Side-chain swaps in a minibinder against a Comamonas DUF3293 protein

The starting design is a 63-residue minibinder that lays its first helix across the strands of a DUF3293 domain-containing protein from Comamonas, reaching a target helix beside them.

Target sequence: MIDNTGGPLFMTTLSPELRKAFEETQYHVLNQAPFILQLGQAQAALGALYQQHQTDCSCFITAFNPMGELLDKDENIERHAQLGRALGTAGFAALPAVAQHPANGWPAEPGFLVIGMGRDDAQRWAAQWEQLAVVWTSADMVPQLLETRVPGWMR

Starting binder sequence: MTLKEILRWYADFSLEPLKREREAGDDSLDENDPDVQQAIAVADALEREFGEPADEVYDIIRR

The two are predicted to dock like this:
């Protein structure tokens, strides 16, 4: 059960400008050997992680700035810590990561590369944490933008 | 941002909650806490890869 609020069903809609911002963003994964994920670009470093964890997928998710709107710094820090604890309680391995757009002035957002989070789970977590999209990568190692599609109460 | 700048940013970010606990009078930070271990790991990476001193992290965590 992913929704016990009883609210109306919604879907998110990304503007062309916001979609472009996601496409230009670099997702720095702070692994022992750090690497960058970028939409549409294969990243071979994921192969070793998938083999190590016996999985075929991963998801970058942040708790920062829900709905794409700047939130107070202290609230963002608390949300980040809560997300990390929730991921651990759910049994996911997660690597520290930072989303950073190289040019548009949006503040860097810390988050997690969650190992083994399937596509449906990624959608549910994105909705629960009020994110417009997450970056999900299958066994093909090519990160894709996964727009949040959940019961419409997240719209 | 370069890798060095990202690591510095994340180190500062990771330290922020620890600094608040210290300012609130909590002098007994647990080095085994995963958050503390993560801050140490990032600081060590900065020092190892780029020669950045990690003094701030160690000052907060160890006495």
């Amino acid at each position: 059960m992913i929704d016990n609020t009883g609210g109306p069903l919604f879907m998110t809609t990304l503007s062309p400008e916001l979609r472009k911002a996601f496409e230009e963003t670099q997702y720095h994964v702070l692994n022992q050997a750090p690497f960058i994920l970028q939409l549409g670009q294969a990243q071979a470093a994921l192969g070793a992680l998938y083999q190590q964890h016996q999985t075929d997928c991963s998801c970058f998710i942040t708790a920062f700035n829900p709905m794409g709107e700047l939130l107070d710094k202290d609230e963002n820090i608390e949300r980040h810590a809560q997300l990390g604890r929730a991921l651990g309680t759910a049994g996911f391995a997660a690597l520290p990561a930072v989303a950073q757009h190289p040019a548009n002035g949006w503040p860097a957002e810390p988050g997690f590369l969650v190992i083994g989070m399937g596509r449906d789970d990624a959608q549910r977590w994105a909705a629960q944490w009020e994110q417009l999209a997450v970056v999900w990568t299958s066994a093909d190692m090519v990160p894709q933008l996964l727009e949040t599609r959940v019961p419409g109460w997240m719209r | 941002m370069t890798l060095k700048e990202i690591l510095r940013w994340y180190a500062d970010f990771s330290l922020e909650p620890l600094k608040r606990e210290r300012e609130a009078g909590d002098d007994s930070l647990d080095e085994n806490d995963p958050d503390v271990q993560q801050a140490i790991a990032v600081a060590d990476a900065l020092e190892r890869e780029f020669g950045e001193p990690a003094d701030e992290v160690y000052d907060i965590i160890r006495r």

Binder residues I6, W9 and Y10 gather around target V98, while binder F13 and R20 reach target H80 and D74, respectively. The second helix meets target P96 through Q38. Every verdict on binding, like every structure, comes from prediction rather than measurement. Each round makes one swap in the template, the best design so far.

1. The L3F swap alters a first-helix leucine resting on target P34. This change tends to worsen predicted binding, and the template stands. Phenylalanine touches the same proline, so the contacts do not explain the loss.

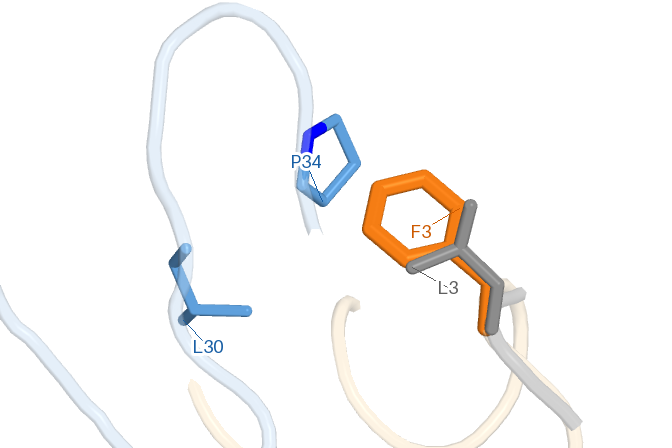
L3F near target L30 and P34, with the old side chain gray, the new one orange and target residues blue. Here and below, any dashes link polar atoms that lie close in one sampled model; the text follows the consensus of the predictions, so the two can differ.

2. W9Y replaces a tryptophan lying against target V98, A108 and P110. The model reports impaired binding, so W9 stays. The binder sits differently, with tyrosine against target I77 and H80, suggesting that the broad indole ring helps hold the original placement.

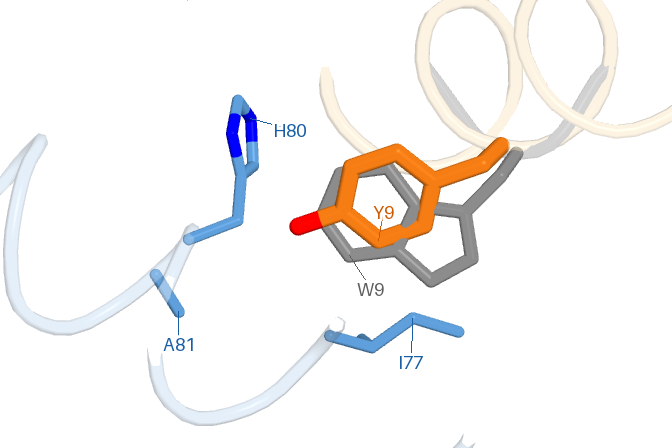
W9Y with target I77, H80 and A81, the old binder laid onto the new pose.

3. Y10I exchanges a tyrosine that contacts target L30, P96, V98 and P110. The prediction is a far worse binder, which is set aside. No reliable placement emerges; a short, branched side chain probably cannot span this nonpolar patch as the ring does.

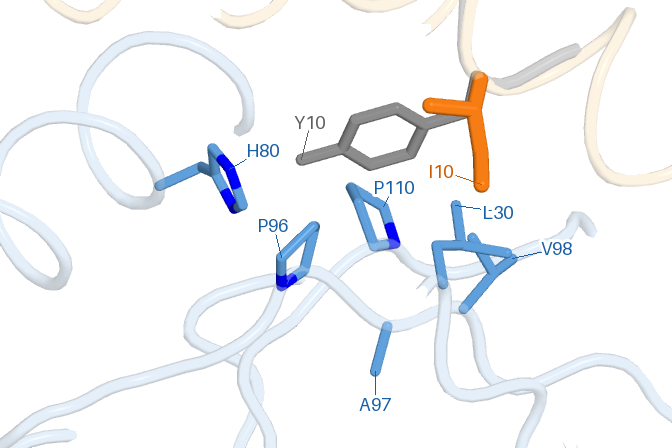
Y10I laid onto the template's pose, with target L30, H80, P96, A97, V98 and P110.

4. F13Q puts an amide in place of a ring touching target F64, H80 and P110. This variant roughly matches the template in predicted binding and is not carried forward. The pose changes, and glutamine finds no lasting partner. The new arrangement may compensate for the lost ring contacts.

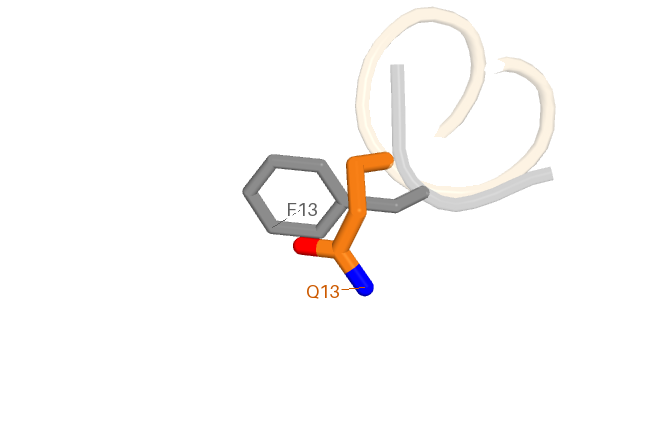
F13Q, the old binder laid onto the new pose, with no target residue near enough to draw.

5. I6F enlarges a side chain nestled against target H28, V98 and Q100. The swap sharply decreases predicted affinity and is dropped. The binder's position becomes uncertain, perhaps because the space over these strands suits the shape of isoleucine too closely to admit a ring.

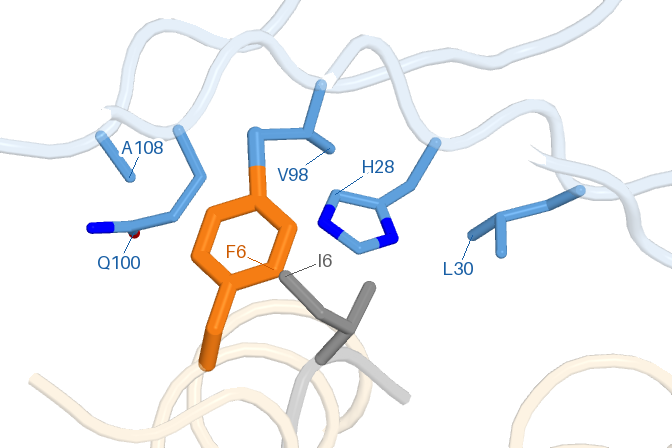
I6F with target H28, L30, V98, Q100 and A108.

6. R20Y replaces the arginine that forms a salt bridge with target D74. It tends to weaken modelled binding, so R20 remains. The variant has no dependable pose. Neutral tyrosine cannot pair charges with aspartate, which plausibly loosens this end of the helix.

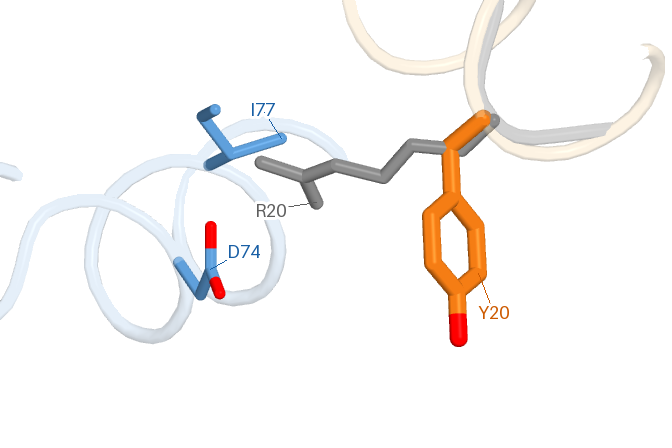
R20Y laid onto the template's pose, with target D74 and I77.

7. I6L substitutes an isomer for the isoleucine beside target H28, V98 and Q100. The calculation gives impaired binding, and the template keeps I6. Again the placement is unresolved. Since size and hydrophobicity are nearly unchanged, the position of the side-chain branch probably matters.

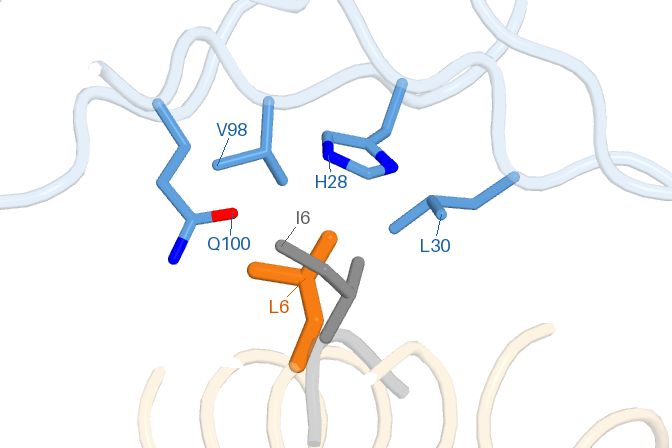
I6L with target H28, L30, V98 and Q100.

8. Q38F changes the second-helix glutamine that leans on target P96. The result is a much poorer predicted binder, and Q38 is retained. With no trustworthy pose, contacts offer no explanation, though a rigid ring may fit badly where a flexible, polar chain lay.

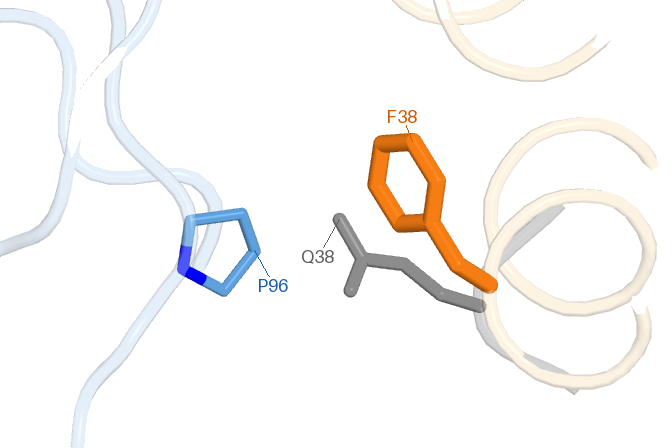
Q38F laid onto the template's pose, with target P96.

9. W9I places an aliphatic residue where tryptophan covers target V98, A108 and P110. This binder falls far short of the template in computed binding and is discarded. It cannot be placed with confidence, consistent with isoleucine being too small to cover the same surface.

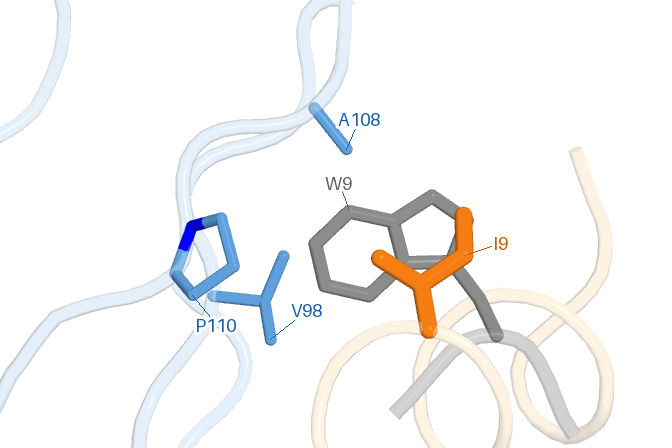
W9I with target V98, A108 and P110.

10. A45L lengthens a second-helix alanine that has no consistent contact with the target. The swap greatly increases predicted affinity, and the variant becomes the template. Leucine reaches target loop residues L30, Q32 and P34, while binder Q38 loses its contact with target P96. The longer nonpolar chain likely buries loop surface that alanine cannot reach.

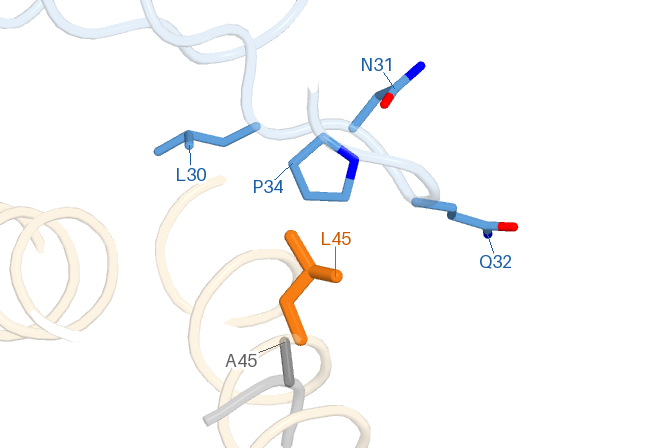
A45L with target L30, N31, Q32 and P34.

11. W9M, made in the template carrying L45, replaces the indole on target V98, A108 and P110. It tends to worsen predicted binding severely and is not kept. Of those partners, methionine retains only P110. Binder Y10 gains hydrogen bonds to target H80 and the G111 backbone, but binder I6 loses target L30 and Q100. The new bonds apparently cannot offset the lost packing.

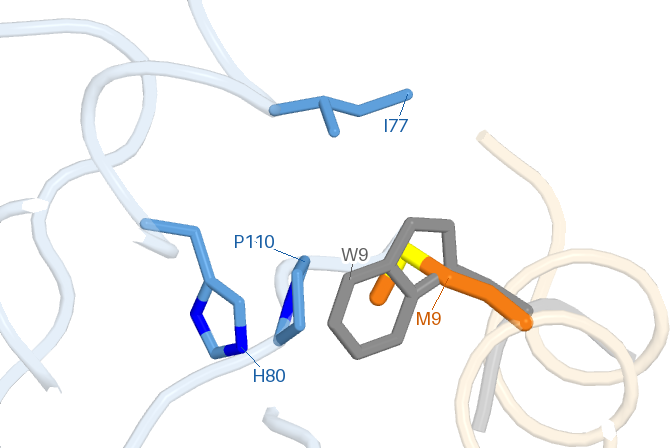
W9M with target I77, H80 and P110, the old binder laid onto the new pose.

12. I6W exchanges the isoleucine that now touches target H28, L30, V98 and Q100. The model returns heavily impaired binding, leaving the template unchanged. No convincing pose is found. As with phenylalanine and leucine, the likely cause is a shape mismatch at a closely fitted site.

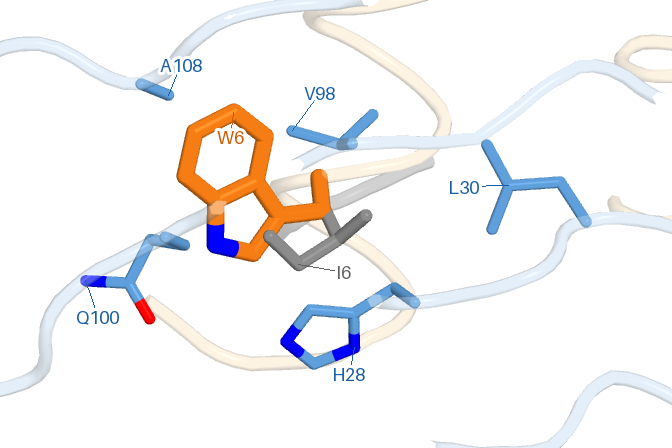
I6W laid onto the template's pose, with target H28, L30, V98, Q100 and A108.

13. Y10N introduces a small amide where tyrosine meets target L30, P96, V98 and P110. The forecast is a far weaker binder, so Y10 stays. The binding geometry is uncertain. That polar asparagine and nonpolar isoleucine both fare badly suggests a need for tyrosine's reach and flat face.

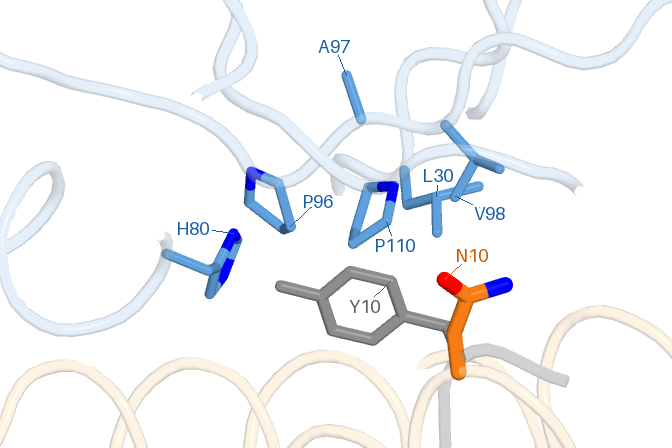
Y10N laid onto the template's pose, with target L30, H80, P96, A97, V98 and P110.

14. D35L replaces a second-helix aspartate that only grazes target A81 and R85. This variant outperforms the template in predicted binding and succeeds it, retaining L45. Leucine settles against both residues, probably because it suits alanine's methyl group and arginine's aliphatic stem. Binder E16 and R20 now touch target I77 in place of binder F13, and R20 also packs against target D74.

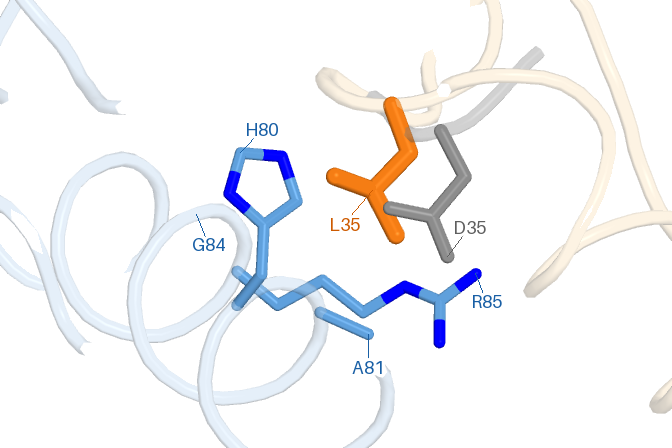
D35L with target H80, A81, G84 and R85.

15. P34N changes the binder's own P34, which opens the second helix and rests against target R85. The swap greatly decreases expected affinity and is rejected. Asparagine contacts target G84 and hydrogen-bonds to its backbone, while binder I6 loses target Q100. Proline may matter both for its packing and for stiffening the start of the helix.

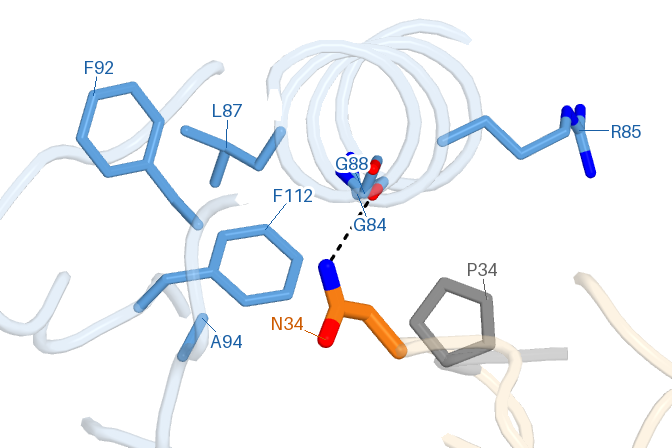
Binder P34N with target G84, R85, L87, G88, F92, A94 and F112.

16. E49Y replaces a second-helix glutamate with no persistent target partner. It tends to worsen computed binding greatly, and the template holds. Tyrosine touches target P34 and hydrogen-bonds to the backbone of target Q32. Binder Y10 gains a hydrogen bond to the target G111 backbone, and binder F13 and L45 regain target I77 and L30, respectively. Meanwhile binder I6 loses target Q100, and binder V42 loses target L30. These mixed changes do not readily explain so large a decline.

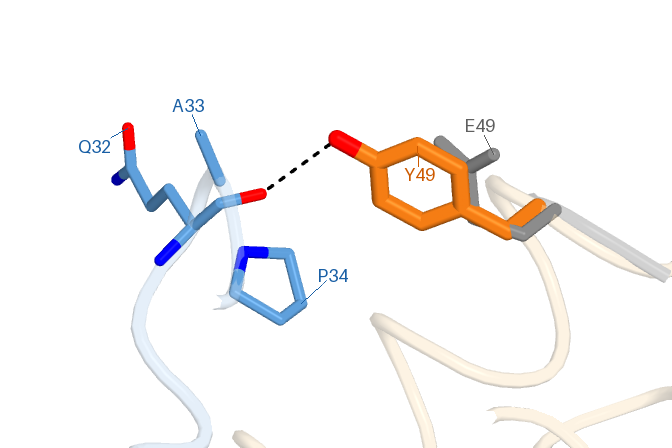
E49Y with target Q32, A33 and P34.

The best design overall carries D35L and A45L. It is predicted to bind far better than the starting design, and its interface is modelled with confidence.

Final binder sequence: MTLKEILRWYADFSLEPLKREREAGDDSLDENDPLVQQAIAVADLLEREFGEPADEVYDIIRR

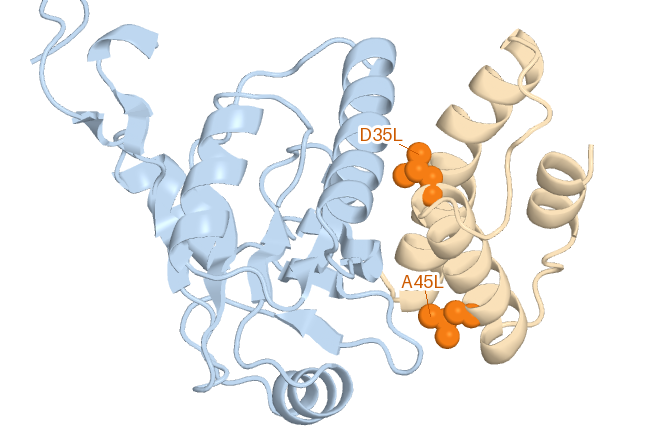
The final complex, with the target pale blue, the binder pale orange and the D35L and A45L side chains as orange spheres.

For this target, the predictions favor a first helix that covers the strands around target V98 and P110 with closely fitted side chains: isoleucine at binder position 6, tryptophan at 9 and tyrosine at 10. On either side, they prefer leucine to phenylalanine at 3, and a positively charged arginine at 20, opposite target D74. Position 13 tolerates glutamine, though in a different pose.

On the second helix, they favor leucine at 45 against the target loop around P34, and leucine at 35 against target A81 and R85, both places where the original side chain makes little contact. They also favor keeping binder P34 and Q38; in the final model, that glutamine lies against target P96 and F112 and hydrogen-bonds to the target A94 backbone. Binder E21 and D33 form salt bridges with target R85, although no round tests them.

The predictions argue against reshaping binder I6, shrinking W9 or Y10, and placing phenylalanine at 38 or tyrosine at 20 or 49. They also caution against judging a swap by its new hydrogen bonds, which here repeatedly accompany lost packing at binder I6 and much weaker modelled binding.